# Side-chain recognition between a minibinder and a ricin B lectin domain

Target sequence: MKLRLAAALGTAAALVSLVAGSGTANAHVNVDNLVIGSSKFIDHHLGSVYGSYELSSTTYSTSAANSRWKVASAAPDTGYPNVQLRNDSSGRCVRATSASTVQMKSCNSQDPYQIWAMTQGAIGTQFFNFAVRSCLDNGNNSPYLFREEGCNRTNPYQSWFLVQ

Starting minibinder sequence: MRLLFLMNREDQFPFLKHFAENLAEKYEKAVERGDEEKAREVVEKYKRIFHQLYPPEEREALKKLIEEEGKERLTEEEIARLLELLED

Here is the predicted structure of the unmutated complex.
Amino acid sequence: MKLRLAAALGTAAALVSLVAGSGTANAHVNVDNLVIGSSKFIDHHLGSVYGSYELSSTTYSTSAANSRWKVASAAPDTGYPNVQLRNDSSGRCVRATSASTVQMKSCNSQDPYQIWAMTQGAIGTQFFNFAVRSCLDNGNNSPYLFREEGCNRTNPYQSWFLVQ
Amino acid sequence: MRLLFLMNREDQFPFLKHFAENLAEKYEKAVERGDEEKAREVVEKYKRIFHQLYPPEEREALKKLIEEEGKERLTEEEIARLLELLED
Repeated sequence: MKLRLAAALGTAAALVSLVAGSGTANAHVNVDNLVIGSSKFIDHHLGSVYGSYELSSTTYSTSAANSRWKVASAAPDTGYPNVQLRNDSSGRCVRATSASTVQMKSCNSQDPYQIWAMTQGAIGTQFFNFAVRSCLDNGNNSPYLFREEGCNRTNPYQSWFLVQ
Repeated sequence: MRLLFLMNREDQFPFLKHFAENLAEKYEKAVERGDEEKAREVVEKYKRIFHQLYPPEEREALKKLIEEEGKERLTEEEIARLLELLED
């Protein structure tokens, strides 16, 4: 038996558990203190600095609050968890500000522009925003959004790994 | 909890290959520039990240996976790199 089959519970079960195993009433992500690493630039991770509206991809210490995130469901599941991404330092959430731009804004779970569908890509979690139909892209360490026609489950610029 | 955030646990080889390629690219660029300290820093940082992704209790299983299936999915260079990252 290949280890891949045993590990399917980890990855597929984690994504299935986020959708199915938690149930729709509790089928949600609610995890604190995460680093959101870039699959394209493995030594980079998402960050936000207190007082800034900028979402960054940075090499700052992963122990710092500006590198730490809460990822939490904020809308009903639609086959995927629909989450907010809140930075521990700024206290702000990642928000689409156009079909191609993203900033850190005051968290508001009723604002569809800051709700992100968490999907499983081949080399990482991906974040899709249905309000603008764009995915979160590292943008060569200047994060932005790419329209859905260019969103690709194997694209490392659009893929992220989450660790505590 | 860490396992909830590995993206494709059904098939880890796409991520493992990508990780190894990313490390090699950064390392080679530092070596090309003659920046020996940066080259060392790259390896140390990637090892730290790899250990966060694969905590000690998973490393033996991961090592076996790479050794048993790696030749079909990875280059010899990638296999060697990943096995080095698994060392303490």

The target is a ricin B lectin domain-containing protein from Streptomycetaceae. Its site combines a loop bearing S39, K40, I42 and D43 with a largely nonpolar surface that includes I123 and the strand residues F161, L162 and V163. The 88-residue binder approaches with its first three helices.

All structures here are models, and every gain, loss or unchanged outcome is a computational estimate rather than a measurement. Each mutant is compared with its parent, the best design up to that point. Mutations are always in the binder.

## R2→K and H18→L

The mutant combining R2→K and H18→L is a better predicted binder than the starting design. In helix 2, H18 hydrogen-bonds to the backbone of target S39 and packs against S39, I123 and P156. Leucine gives up the hydrogen bond but stays against I123, a natural partner for an aliphatic side chain. In helix 1, R2 grazes target L162, whereas K2 grazes Q164. The binder also shifts, bringing its F15 onto target I42.

Improved nonpolar packing may explain the gain, but neither mutation can be credited alone. Both pass into the new parent.

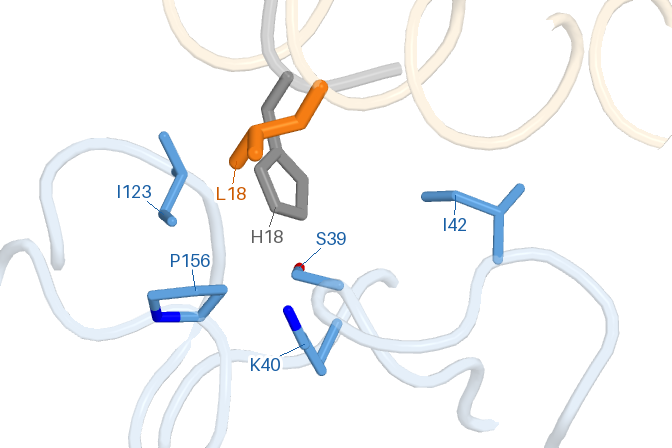
H18→L beside target S39, K40, I42, I123 and P156, with the old side chain gray, the new one orange and target residues blue. These views use one predicted model apiece and draw its polar contacts as dashes; the text counts only contacts that most of the models share.

## N22→A and Q52→F

Pairing N22→A with Q52→F gives a much poorer predicted binder. N22, in helix 2, hydrogen-bonds to the backbone of target K40 and I42; alanine still touches I42 but cannot form those bonds. In helix 3, Q52 rests on target V163, while phenylalanine lies against V35 and Y60 instead.

The binder moves and gains some packing, but its K26 loses a salt bridge to target D43, its Y46 leaves D43, and its I49 leaves I42. This loosened hold on the loop probably outweighs the new contacts, though either mutation could be responsible. Neither is kept.

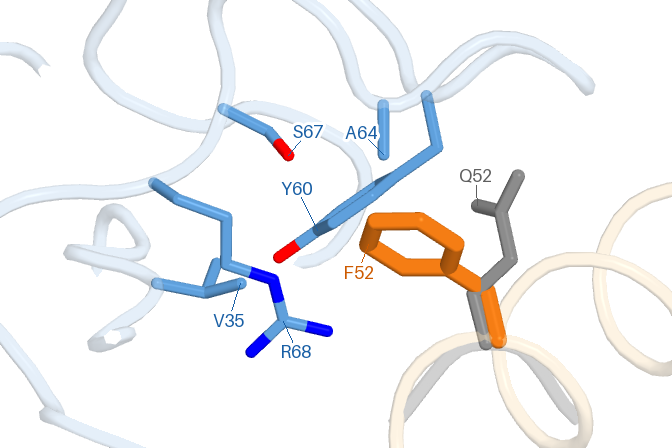
Q52→F near target V35, Y60 and A64, with the old binder superimposed on the new pose.

## F19→M

With F19→M, the design is a far poorer predicted binder, and the parent stands. F19, in helix 2, packs against target I42, while the mutant has no reliable modelled placement. Methionine is also hydrophobic, but its flexible chain may be an inadequate substitute for a broad, rigid ring.

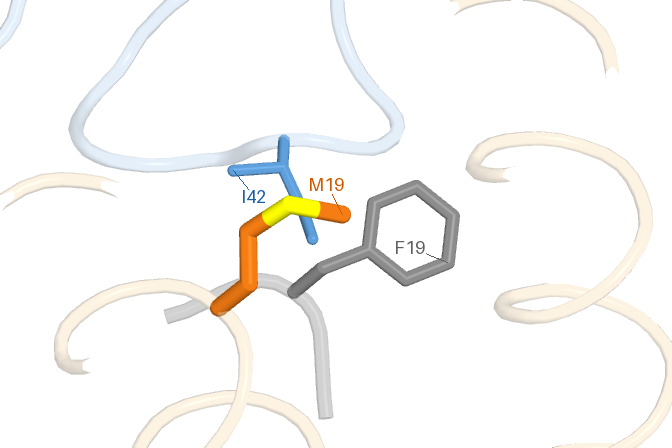
F19→M and target I42.

## I49→V

I49→V makes a much poorer predicted binder and is discarded. From helix 3, I49 packs against both target I42 and F161, linking the loop and the strand. Valine, one carbon shorter, only brushes these residues and D43. The complex shifts, and a new contact between binder L18 and target S39 does not compensate. The position appears to need isoleucine's full reach.

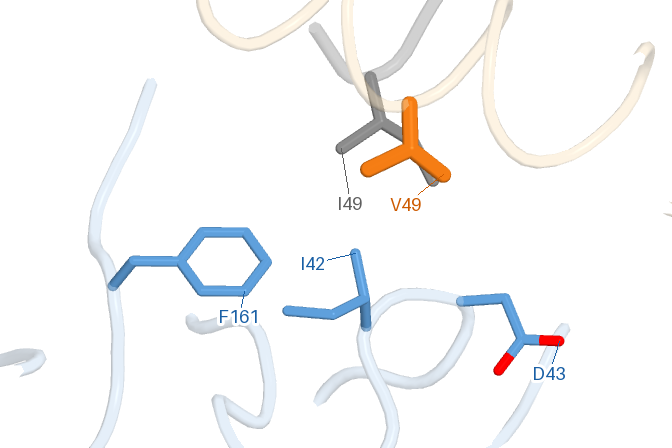
I49→V among target I42, D43 and F161.

## L6→P

The L6→P mutant is about as good a predicted binder as the parent, which is retained. L6, in helix 1, packs against target M118 and T125; proline makes only glancing contact with Q120, G124 and T125. Proline also lacks a backbone NH and often disturbs helices, so the contacts do not explain this tolerance.

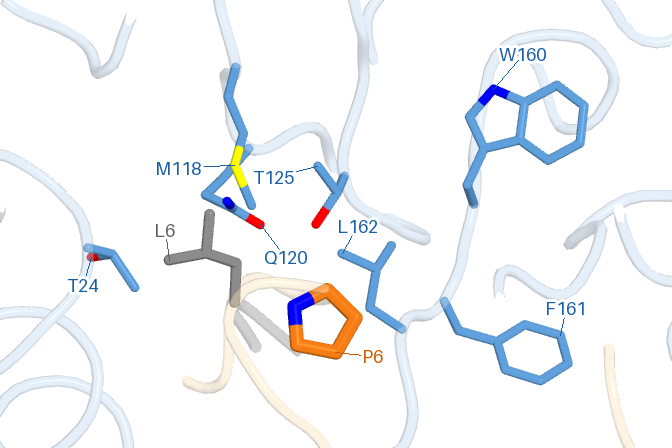
L6→P near target M118, Q120, T125 and L162.

## M1→H and I49→H

Together, M1→H and I49→H yield a far poorer predicted binder, and both are dropped. In the parent, the terminal M1 scarcely reaches target Q164, while I49 sits against I42 and F161. The mutant cannot be placed with confidence. A polar imidazole between two hydrophobic partners is the likelier cause, given the sensitivity to valine at 49, but the two mutations are not separated.

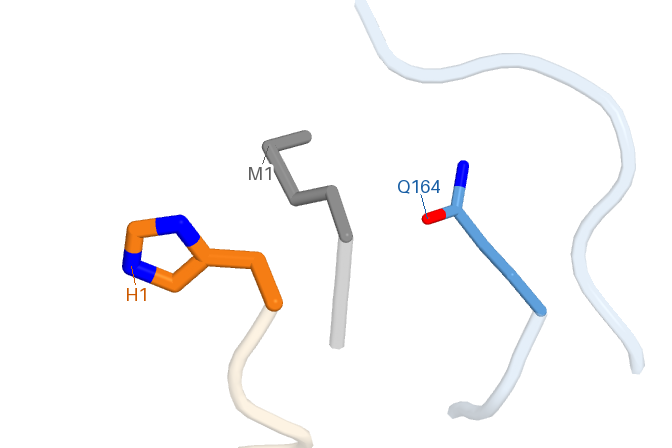
M1→H near target Q164, with the mutant superimposed on the parent's pose.

## Y46→M

A much poorer predicted binder results from Y46→M, so tyrosine stays. Y46, in helix 3, covers target I42 and D43, whereas methionine reaches only I42. As the binder shifts, its K26 packs against D43, but its L18 loses target I123. The broad aromatic side chain may both cover the loop and help set the binder's orientation.

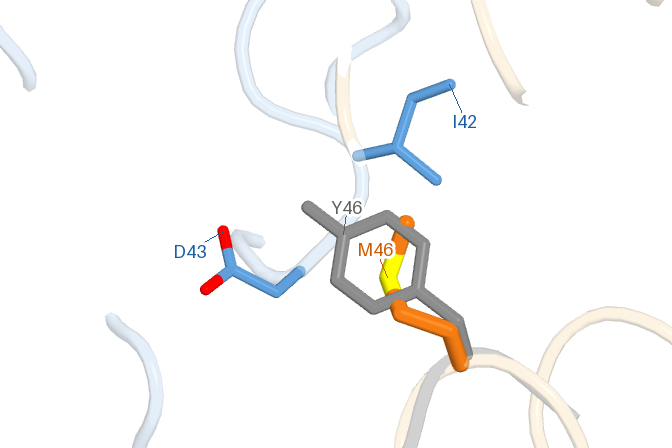
Y46→M beside target I42 and D43.

## R9→N

R9→N is neither a better nor a poorer predicted binder to any clear degree, and it is not adopted. R9, in the loop after helix 1, lightly touches target Q120. In a shifted pose, asparagine hydrogen-bonds to the backbone of target A122. The bond may bring little because it replaces comparable bonds to water.

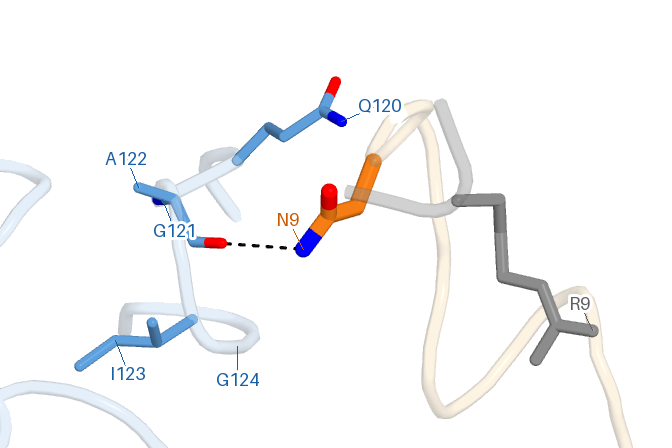
R9→N alongside target Q120, G121, A122, I123 and G124.

## F15→L

The F15→L mutant is a far poorer predicted binder and is set aside. F15, in helix 2, contacts target I42 and F161, the same pair that binder I49 engages. With leucine, no dependable arrangement of the complex emerges. Hydrophobicity alone seems insufficient, and the ring's size and flat shape may be needed to span these residues.

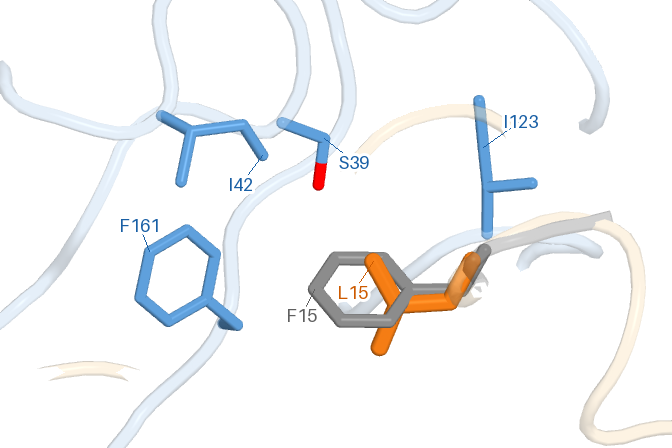
F15→L near target S39, I42, I123 and F161, with the mutant superimposed on the parent's pose.

## L53→I

L53→I produces a better predicted binder and becomes the parent. Both side chains pack from helix 3 against target F161 and V163, so the contacts alone do not explain the gain. Isoleucine has the same volume but branches nearer the backbone, which may fit this strand surface more closely.

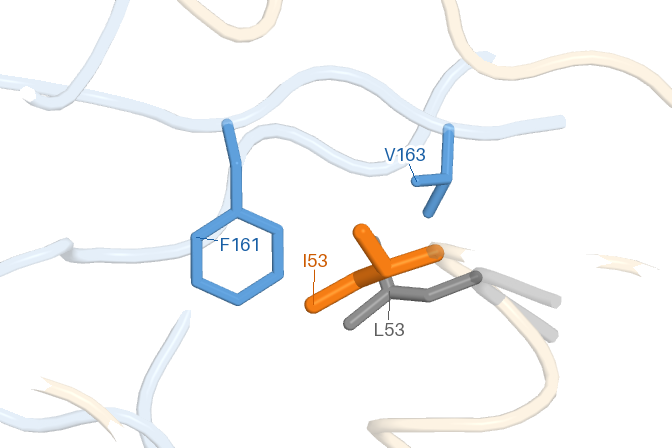
L53→I against target F161 and V163.

## F19→M revisited

Introduced into the current parent, F19→M is a poorer predicted binder, by a smaller margin than before. This time the model places methionine against target I42, phenylalanine's own partner, with the binder shifted. Both results suggest that touching I42 is not enough and that the ring supports it better. F19 remains.

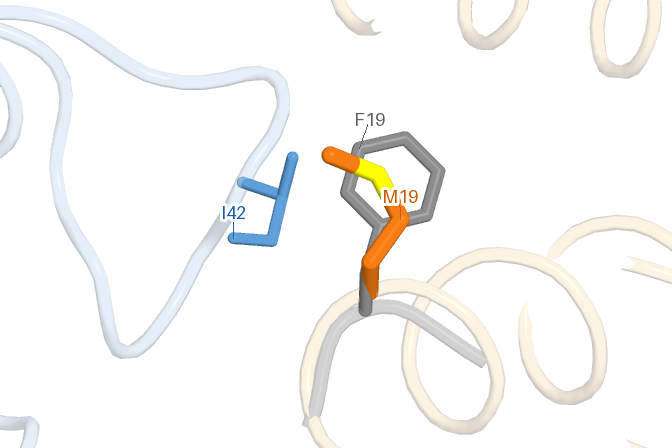
F19→M at target I42 in the I53 background.

## Q52→D

The mutant carrying Q52→D is a better predicted binder. Like glutamine, aspartate packs against target V163, but it adds a hydrogen bond to Y60, whose hydroxyl is a good donor for a carboxylate. The binder shifts, and its F5 loses contact with target V29 and M118. The new bond plausibly outweighs that loss, and D52 is carried forward.

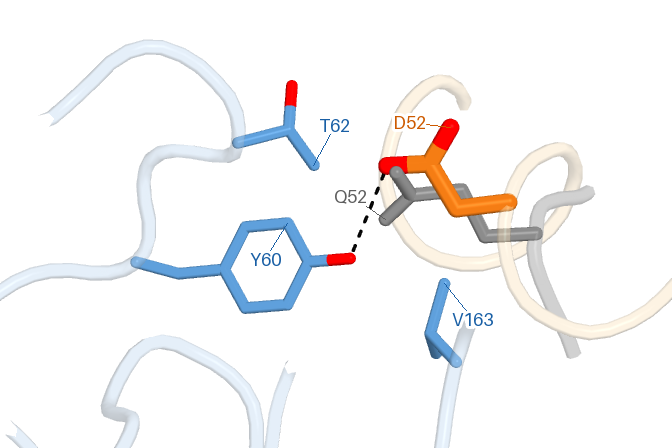
Q52→D near target Y60, T62 and V163.

## I53→A

I53→A leaves a poorer predicted binder, and isoleucine is retained. In this parent, I53 packs against target F161; alanine loses that contact and merely skims V163. The shifted binder gains a backbone-to-backbone hydrogen bond between its N8 and target G121, evidently too little to compensate. Taken with the leucine comparison, this suggests that both bulk and shape matter at 53.

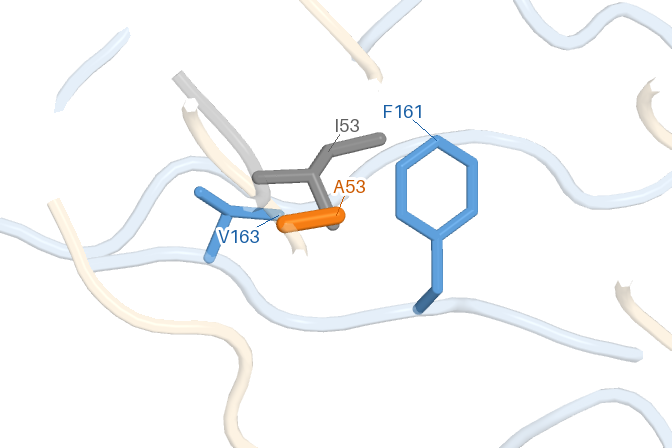
I53→A beside target F161 and V163.

## R73→E

After R73→E, the design is an essentially equivalent predicted binder, and the parent is unchanged. Neither side chain at this helix 4 position makes a persistent target contact, which probably explains why reversing the charge matters so little. The binder does move, and its L6 loses a backbone hydrogen bond to target T125 without evident cost.

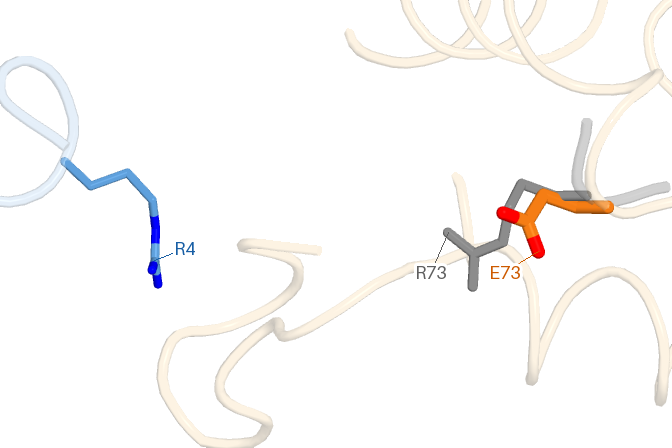
R73→E with target R4.

## K2→N and F15→I

Combining K2→N and F15→I gives a much poorer predicted binder, and neither is kept. In the parent, K2 hydrogen-bonds to target Q164, and F15 packs against I42 and F161. The mutant's position on the target is uncertain. Loss of the ring would fit the leucine result at 15, although shortening residue 2 may also contribute.

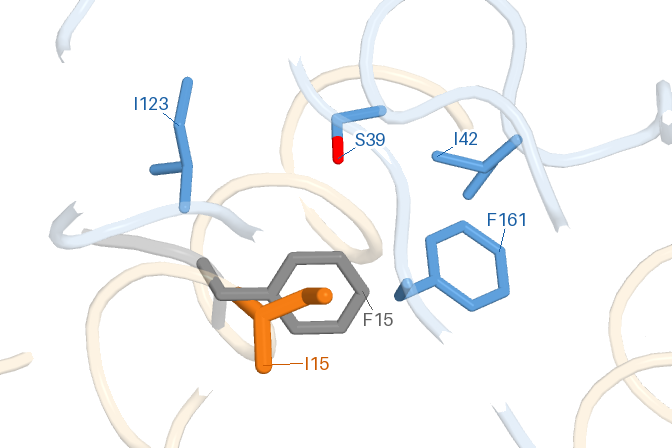
F15→I near target S39, I42, I123 and F161.

## The resulting design

The best design carries R2→K, H18→L, Q52→D and L53→I. It is a far better predicted binder than the starting design, and its interface is modelled with confidence.

Final sequence: MKLLFLMNREDQFPFLKLFAENLAEKYEKAVERGDEEKAREVVEKYKRIFHDIYPPEEREALKKLIEEEGKERLTEEEIARLLELLED

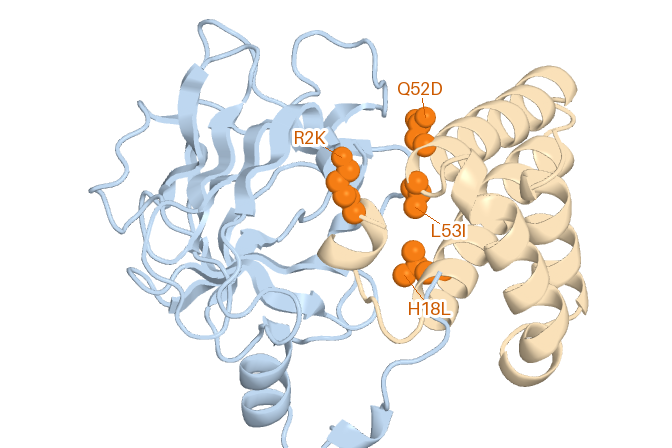
The final complex, with the target pale blue, the binder pale orange and side chains that differ from the start as orange spheres.

## What the target wants from a binder

The predictions favor a closely fitted hydrophobic core around target I42 and F161. Binder F15 and I49 contact both, F19 and Y46 cover I42, and I53 rests on F161. The preferred side chains are aromatic at 15, 19 and 46, with isoleucine at 49 and 53. Nearby, binder L18 packs against target S39, I123 and P156, though its benefit is seen only together with K2.

Around this core, the favored design has well-matched polar pairs: binder D52 with target Y60, N22 with the K40 backbone, K26 with D43, and K2 with Q164. Only D52 is supported by a single mutation. Binder positions 6, 9 and 73 tolerate the substitutions tried.

The predictions argue against replacing the core's rings with nonaromatic side chains, shortening its isoleucines, or accepting new peripheral contacts at the expense of the hold on target I42 and D43.